# A nanobody against the major membrane immunogen of Polynucleobacter

The surface this nanobody covers is a patch of strands and adjoining loops on the major membrane immunogen, a membrane-anchored lipoprotein from Polynucleobacter. Aromatic and aliphatic side chains lie there among polar and charged ones. All structures and changes in binding described here come from computer prediction, with no laboratory measurement behind them.

Target sequence, possibly one domain of the protein: MNKYTILIMLFSTCLIAACSKSDNTKLSAEKSLELSKKCSDQSIIAFKQLGFKVGTTDFYENHYNNKLNKCFILIQSPIATASANKQLIDAFELKSYAYWEVRFDNKKLENAFQVCEITIPNEPKKLCKSADDFDKFVSAYMNE

Starting nanobody: EVQLVESGGGLVQAGGSLRLSCVASGITVSKETLAWYRQPPGNERDWVATIRKENPVYADSVKGRFTVSRDNAKNTLYLQMNSLEPEDTATYYCWDFDKDIWGQGTLVTVSS

Predicted complex (target, then binder):
């Protein structure tokens, strides 16, 4: 190839690389927004599919975690006729990442029983110690 | 250290009104999911109301008679109880769901 052909190809390559970089950035932003919207829509489905009802004291927050490329739903059930709980779940696969529960003594105000577990898929189950410990773990999934 | 202290309980005649307070320290009441529960003498604990942000939800037995509110400047959760009935007789507790912390309770007695 002559010097003129090489210069044209280098110029074209530079223009393609610049457009490709701009297109990749725009596509990444558009994909991230689309994934966040899909996460929000799926979280409503997951909430209902797991047996929770809108308009009760049960509630959820959702977050698309860009680092893990996963949609998380944090479901919270503060009413305690028998128990109250918090659950961090992958909204599409319905796999639990963390679970906290307290059951109340029906004759005493003090909690009779607590469960606090970290259940990241493909990792050994770990125990957490408290609602605060659970919340600290969950923060990494719900804020990044 | 998180602490919840209820007050305002007492003896009241049926049809009367009473306002309970839950003063919090170590938390910010506007940022927490807080609830009122009651335990009638010799009976199981009953859920009364829960508030998250500005969205209260009530048990059917108290809906329309009881109102939950907050005073963020005093870091205090309130329960306004109107049209009281003898069946509302109970020890009333404030609970922080996020921290899993209970107050010590305040007794309400509704006489006929």
């Amino acid at each position: 190839m002559n010097k003129y052909t090489i210069l044209i190809m280098l110029f074209s390559t530079c223009l393609i690389a610049a457009c490709s970089k701009s297109d990749n950035t725009k596509l990444s932003a558009e994909k991230s927004l689309e994934l966040s919207k899909k996460c929000s829509d799926q979280s409503i489905i997951a909430f209902k599919q797991l047996g929770f009802k809108v308009g009760t004291t049960d509630f959820y927050e959702n977050h698309y975690n860009n680092k893990l490329n996963k949609c998380f739903i944090l479901i919270q059930s503060p009413i305690a006729t028998a128990s109250a709980n918090k659950q961090l779940i992958d909204a599409f696969e319905l796999k639990s990442y963390a679970y906290w529960e307290v059951r109340f003594d029906n004759k005493k105000l003090e909690n009779a029983f607590q469960v606090c577990e970290i259940t990241i898929p493909n990792e050994p189950k770990k125990l957490c110690k408290s609602a605060d410990d659970f919340d600290k773990f969950v923060s990494a999934y719900m804020n990044e | 250290e998180v602490q919840l202290v209820e007050s305002g309980g007492g003896l009241v005649q049926a049809g009367g009104s009473l306002r309970l307070s839950c003063v919090a320290s170590g938390i910010t009441v506007s940022k927490e999911t807080l609830a009122w529960y009651r335990q009638p003498p010799g009976n199981e604990r009953d859920w009364v109301a829960t508030i998250r942000k500005e969205n209260p939800v009530y048990a059917d037995s108290v809906k329309g008679r009881f109102t939950v509110s907050r005073d963020n400047a005093k870091n205090t959760l309130y329960l306004q109880m109107n049209s009281l009935e003898p069946e509302d007789t109970a020890t009333y507790y404030c609970w922080d769901f996020d921290k899993d912390i209970w107050g010590q309770g305040t007794l309400v007695t509704v006489s006929s």

Residues are numbered sequentially along each chain, without an antibody numbering scheme. Mutations are always in the nanobody, the binder. Each variant is compared with the parent sequence, meaning the best design up to that point.

## CDR3 and nearby CDR2 positions

Q: Binder F97, in CDR3, nestles among target Q76, S77, P78, A84, N85, K86 and W100. What does F97→W do?

A: Computed binding goes down, and the model cannot place the variant with confidence. Tryptophan is still aromatic, but its larger double ring may not fit a site so closely surrounded.

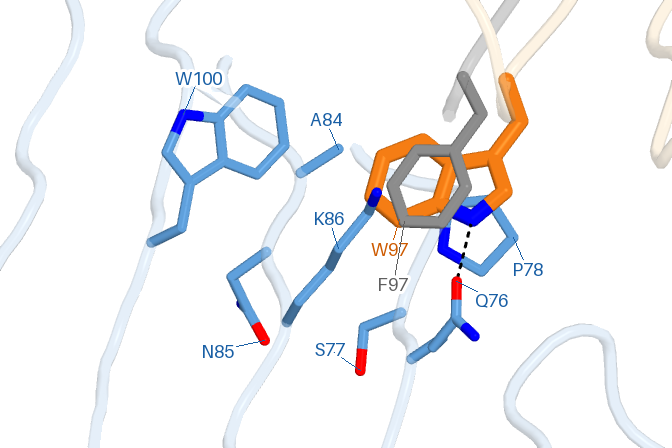
F97→W among target Q76, S77, P78, A84, N85, K86 and W100, with the old side chain gray, the new one orange and target residues blue. In every panel, a dashed line is a polar contact in that particular model; the discussion ignores those that don't recur across predictions.

Q: In CDR3, K99 only grazes target A131, while D100 lies against target W100 and V102 and hydrogen-bonds to N111. How does K99→M + D100→E fare?

A: The pair is disfavored by the calculation, and its placement is uncertain. One mutation removes a positive charge and the other lengthens an acidic side chain, so this variant alone cannot tell their effects apart.

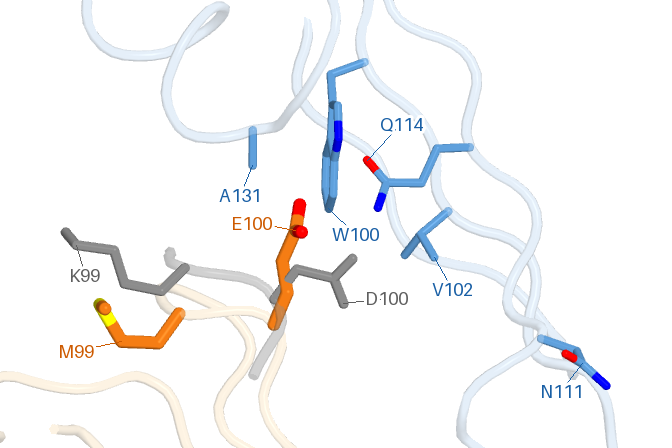
K99→M + D100→E near target W100, V102, N111, Q114 and A131.

Q: R52, in CDR2, rests against target F59 and forms a salt bridge with E61, while F97 fills its site beside target P78 and W100. What follows from R52→W + F97→M?

A: The variant is less likely to bind, by the model, and has no dependable binding geometry. Flexible methionine may be a poor substitute for a flat ring, though the bulky, uncharged tryptophan could also contribute.

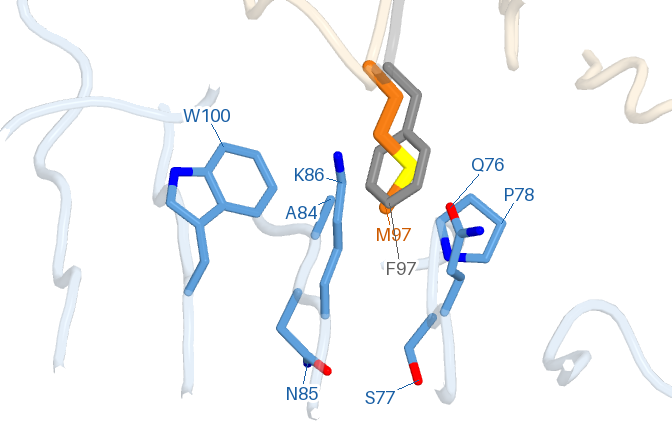
The F97→M mutation with target Q76, S77, P78, A84, N85, K86 and W100.

Q: T50, in CDR2, lightly brushes target T57 and P78, and F97 sits between target P78, K86 and W100. What about T50→N + F97→I?

A: Computed binding falls sharply, with no convincing arrangement of the two chains. Branched isoleucine probably cannot cover the surface that phenylalanine does, but the more polar residue at 50 may share the blame.

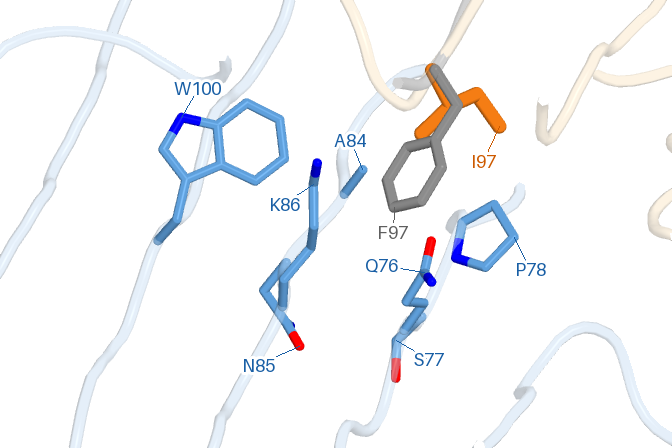
The F97→I mutation with target Q76, S77, P78, A84, N85, K86 and W100.

Q: CDR3 residue D98 hydrogen-bonds to target K86 through its backbone. What is the effect of D98→Y?

A: It is strongly disfavored by the calculation, and the complex becomes uncertain. A backbone bond can in principle survive a change of side chain, so the large ring may instead crowd the target or distort the loop beside binder F97.

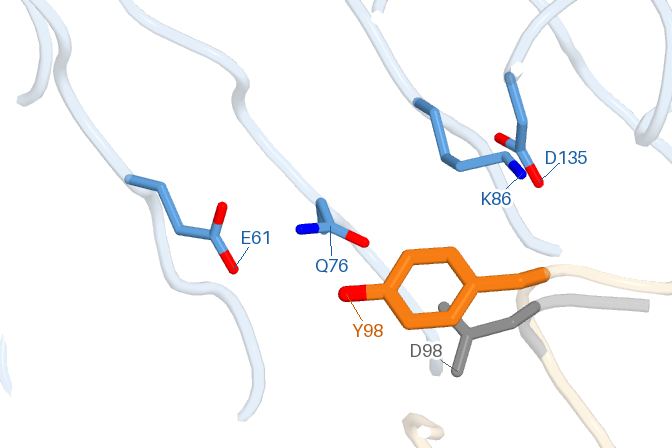
D98→Y near target E61, Q76, K86 and D135.

Q: R52 meets target F59 and E61, and the backbone of D98 holds target K86. How does R52→F + D98→W turn out?

A: The variant is much less likely to bind, by the model, which finds no reliable way to dock it. This echoes D98→Y and suggests that position 98 takes large rings poorly, although the effect of R52→F is not separated out.

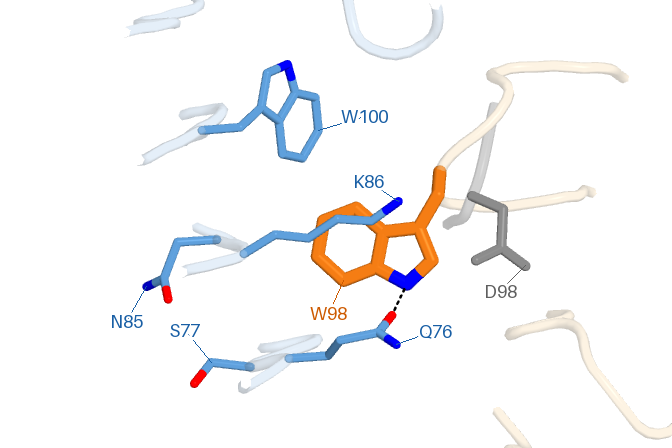
The D98→W mutation near target Q76, S77, N85, K86 and W100.

## Polar and nonpolar contacts across the CDRs

Q: R52 offers target F59 a long side chain and target E61 a positive charge. What does R52→M do by itself?

A: Computed binding is about the same, and the parent sequence stays. M52 keeps the contact with target F59 and adds target T57. The salt bridge disappears, as does a hydrogen bond from binder Y37 to the backbone of target P78. The salt bridge seems dispensable, or the added contact offsets its loss.

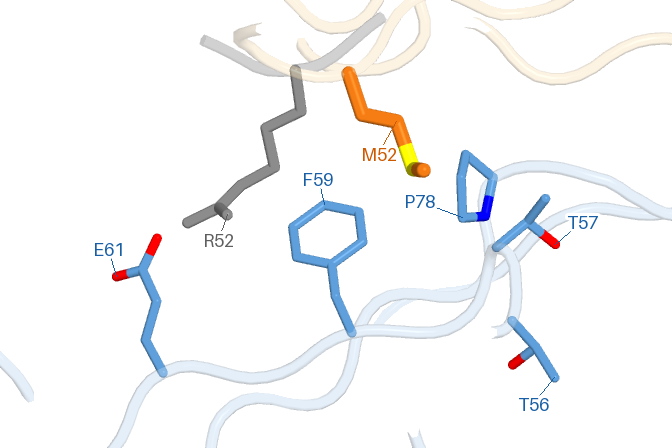
R52→M with target T56, T57, F59, E61 and P78.

Q: D100 touches target W100 and V102 and hydrogen-bonds to N111. What happens with D100→E alone?

A: Computed binding drops, and the binder's position is left in doubt. The charge is unchanged, so length is the likely problem: an extra methylene may carry the carboxylate past target N111. This mutation could be enough to explain the earlier result with K99→M + D100→E.

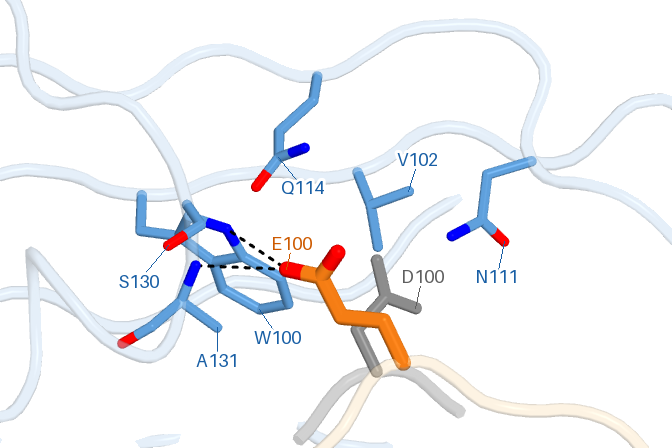
D100→E beside target W100, V102, N111, Q114, S130 and A131.

Q: T50 makes glancing contact with target T57 and P78, while CDR3 residue W95 lies against target P78, A84 and F104. What comes of T50→H + W95→L?

A: The calculation disfavors the pair heavily and yields no trustworthy complex. Leucine probably leaves part of tryptophan's broad nonpolar patch uncovered, though histidine at 50 may also fit badly.

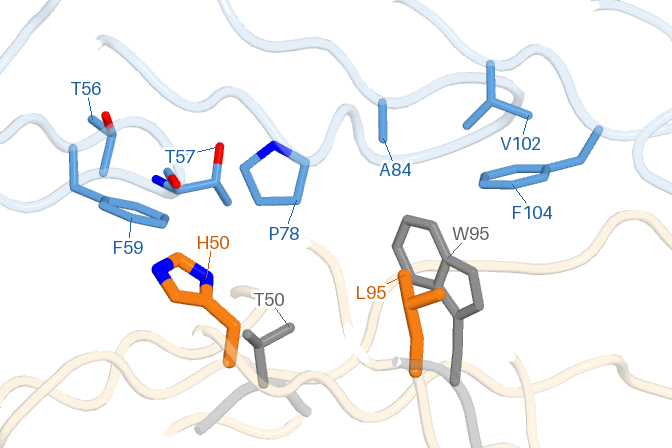
T50→H + W95→L with target T56, T57, F59, P78, A84, V102 and F104.

Q: T33, in CDR1, touches target F59 and P78, and D98 has its backbone bond to target K86. How does T33→V + D98→N compare?

A: It is more likely to bind, by the model, and becomes the parent sequence. V33 and N98 keep the old contacts. Binder K99 gains a salt bridge with target D132, while R52 loses its bridge with E61.

Both mutations roughly preserve shape. Valine swaps a hydroxyl for a methyl, which plausibly suits the nonpolar rings it faces, and asparagine removes a negative charge, perhaps freeing K99 to pair with the target. Neither can be credited alone.

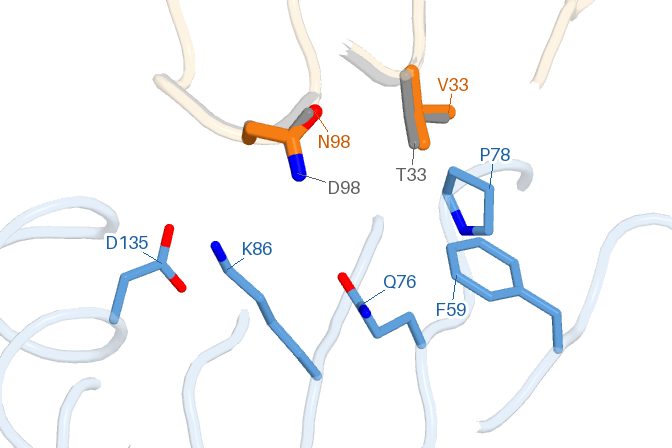
T33→V + D98→N with target F59, Q76, P78, K86 and D135.

Q: In this parent sequence, T50 contacts target I79, and W95 covers target A84 and F104. What does T50→A + W95→Y do?

A: Computed binding goes down steeply, and no well-defined complex emerges. Both side chains shrink, which may leave gaps over the nonpolar surface. Keeping an aromatic ring at 95 is not enough in this pairing.

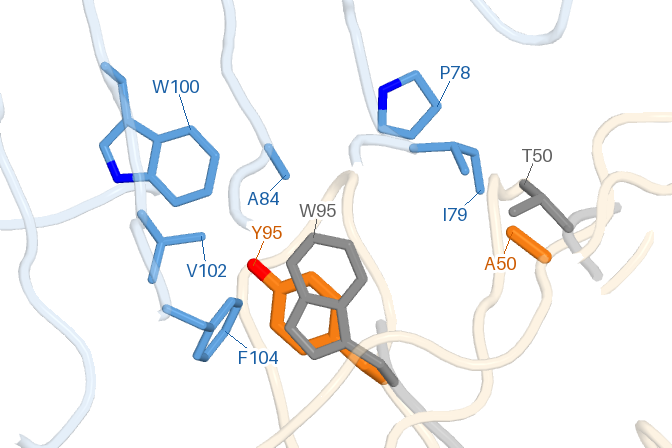
T50→A + W95→Y near target P78, I79, A84, W100, V102 and F104.

Q: R52 now leans on target F59, and K99 pairs with target D132. What is the result of R52→L + K99→A?

A: The variant is disfavored by the calculation. L52 touches target T57 and F59, but A99 loses the salt bridge and only skims target A131. Binder W47 also parts from target T57, and F97 from N85. Since methionine at 52 makes similar contacts without penalty in an earlier parent sequence, the lost lysine is the likelier cause, though it is not isolated.

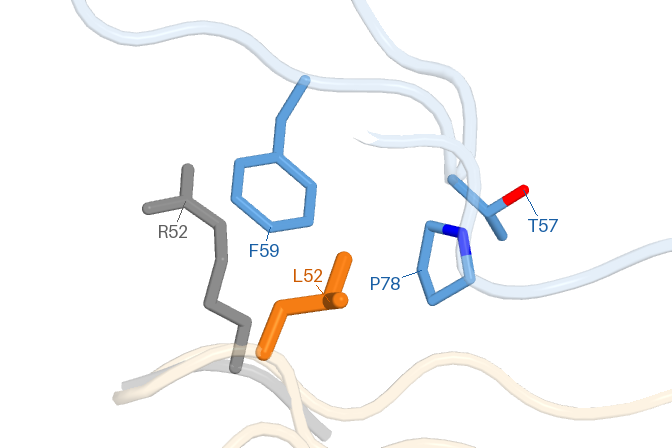
The R52→L mutation with target T57, F59 and P78.

Q: T28, in CDR1, has no lasting contact with the target, and V57, in CDR2, touches target T57. How does T28→I + V57→T fare?

A: Computed binding goes up, and both mutations join the parent sequence. I28 still makes no regular contact, and binder T57 still meets target T57. Binder Y37 and W95 gain contact with target A80, Y37 also bonding to its backbone. Binder Q39 loses its hydrogen bond to the backbone of target N106, and Y93 its contact with L109. These shifts do not clearly explain the gain or show which mutation produces it.

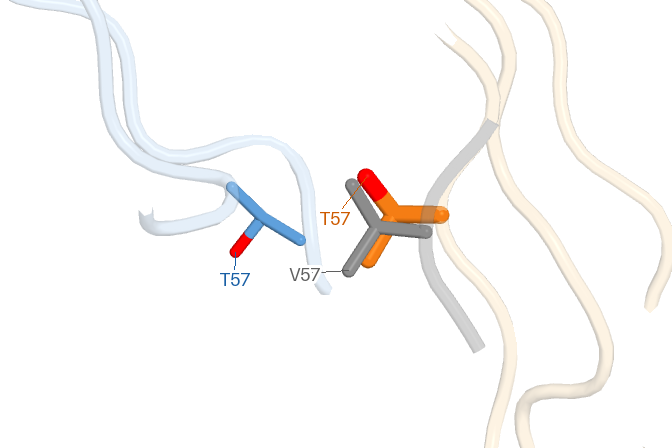
The V57→T mutation beside target T57.

## The surface around target P78

Q: V33 sits against target F59 and P78, and W95 now spans target A80, A84 and F104. What happens with V33→M + W95→I?

A: The variant is far less likely to bind, by the model, and its orientation is unresolved. Another smaller residue at 95 accompanies another large drop, suggesting that tryptophan's breadth matters. The longer methionine at 33 could also crowd its site.

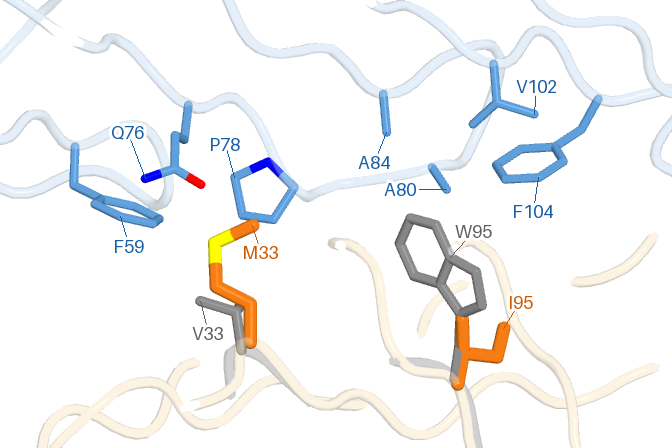
V33→M + W95→I overlaid on the parent's pose, with target F59, Q76, P78, A80, A84, V102 and F104.

Q: F97 remains enclosed by target Q76, S77, P78, A84, N85, K86 and W100. What does F97→L do?

A: Computed binding falls a long way, and the model gives no firm placement. Leucine is hydrophobic but smaller and not flat. Together with F97→W, this suggests that the site selects for phenylalanine's particular size and shape.

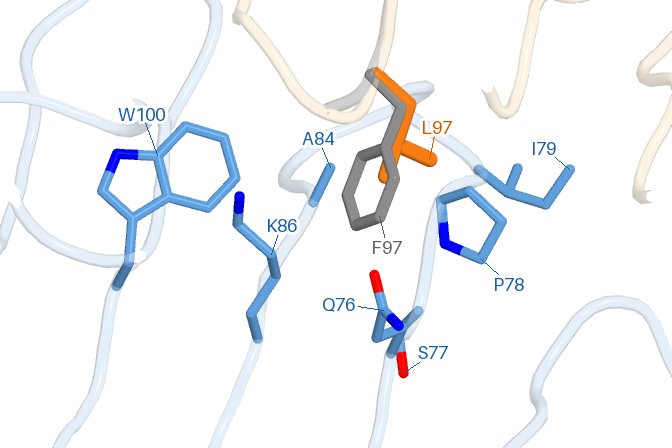
F97→L overlaid on the parent's pose, with target Q76, S77, P78, I79, A84, K86 and W100.

Q: W95 and F97 both touch target A84, with W95 extending to F104 and F97 to W100. How does W95→M + F97→N compare?

A: It is strongly disfavored by the calculation, with no credible docked structure. Removing both rings probably strips away much of the nonpolar contact, and asparagine puts a polar amide in its place. Their separate costs are unknown.

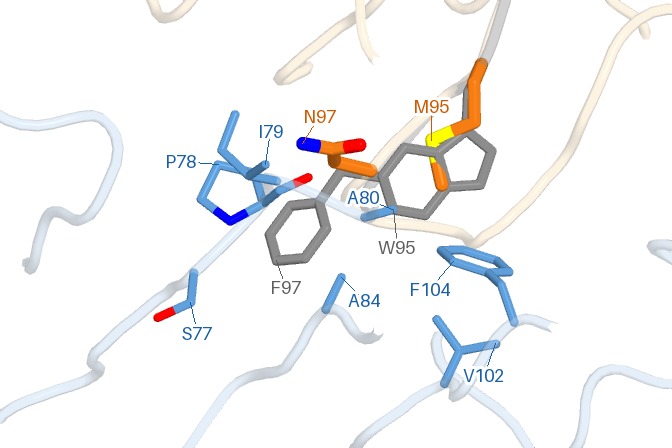
W95→M + F97→N overlaid on the parent's pose, with target S77, P78, I79, A80, A84, V102 and F104.

Q: T50 now just reaches target P78 and I79. What is the effect of T50→M?

A: Computed binding rises sharply, and the mutation is carried forward. M50 lies snugly against target T57, P78 and I79. Binder Y37 trades its contacts with target A80 for I79 and F104, and R45 gains a hydrogen bond to the backbone of target K108 while losing a backbone bond with N106.

The long, flexible, nonpolar side chain probably fills space that threonine leaves open. Asparagine, histidine and alanine lack that mix of reach and hydrophobicity, though each appears only alongside a mutation at 95 or 97.

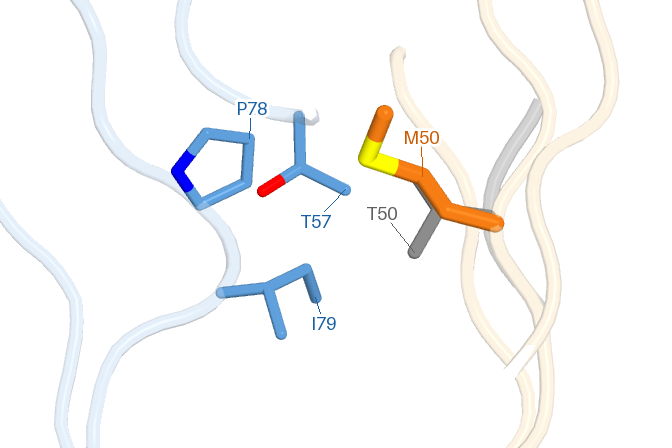
T50→M with target T57, P78 and I79.

## What this target wants from a binder

The best design carries T28→I + T33→V + T50→M + V57→T + D98→N. Its modelled interface is confident, and it is much more likely to bind than the starting nanobody, by the model.

Final sequence: EVQLVESGGGLVQAGGSLRLSCVASGIIVSKEVLAWYRQPPGNERDWVAMIRKENPTYADSVKGRFTVSRDNAKNTLYLQMNSLEPEDTATYYCWDFNKDIWGQGTLVTVSS

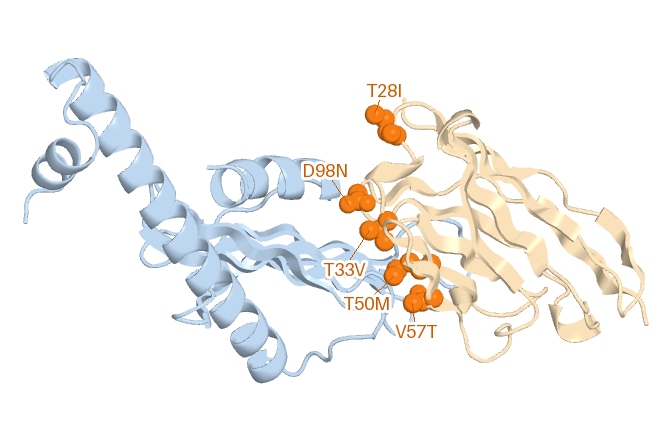
The final complex, with the target pale blue, the binder pale orange and side chains that differ from the start as orange spheres.

The predictions favor close nonpolar coverage around target P78. Binder F97 fills the site reaching to target K86 and W100, W95 covers A84 and F104, and M50 reaches T57, P78 and I79. The evidence is direct for phenylalanine at 97 and methionine at 50, while W95 is only ever changed with another residue. Framework residues Y37, Q39, E44, R45, W47, Y93 and W102 extend the interface, mainly over target I79 and F104 through L109, but their preferences are untested.

Around this center, the calculations favor a short aspartate at 100 for target N111 and a compact residue such as asparagine at 98. Valine at 33 and a lysine at 99 that can reach target D132 also appear suitable, as do I28 and T57 in the binder, all on evidence from paired mutations. Position 52 accepts arginine or methionine against target F59. By these predictions, a design should avoid replacing F97, shrinking W95, putting a large ring at 98 or lengthening D100.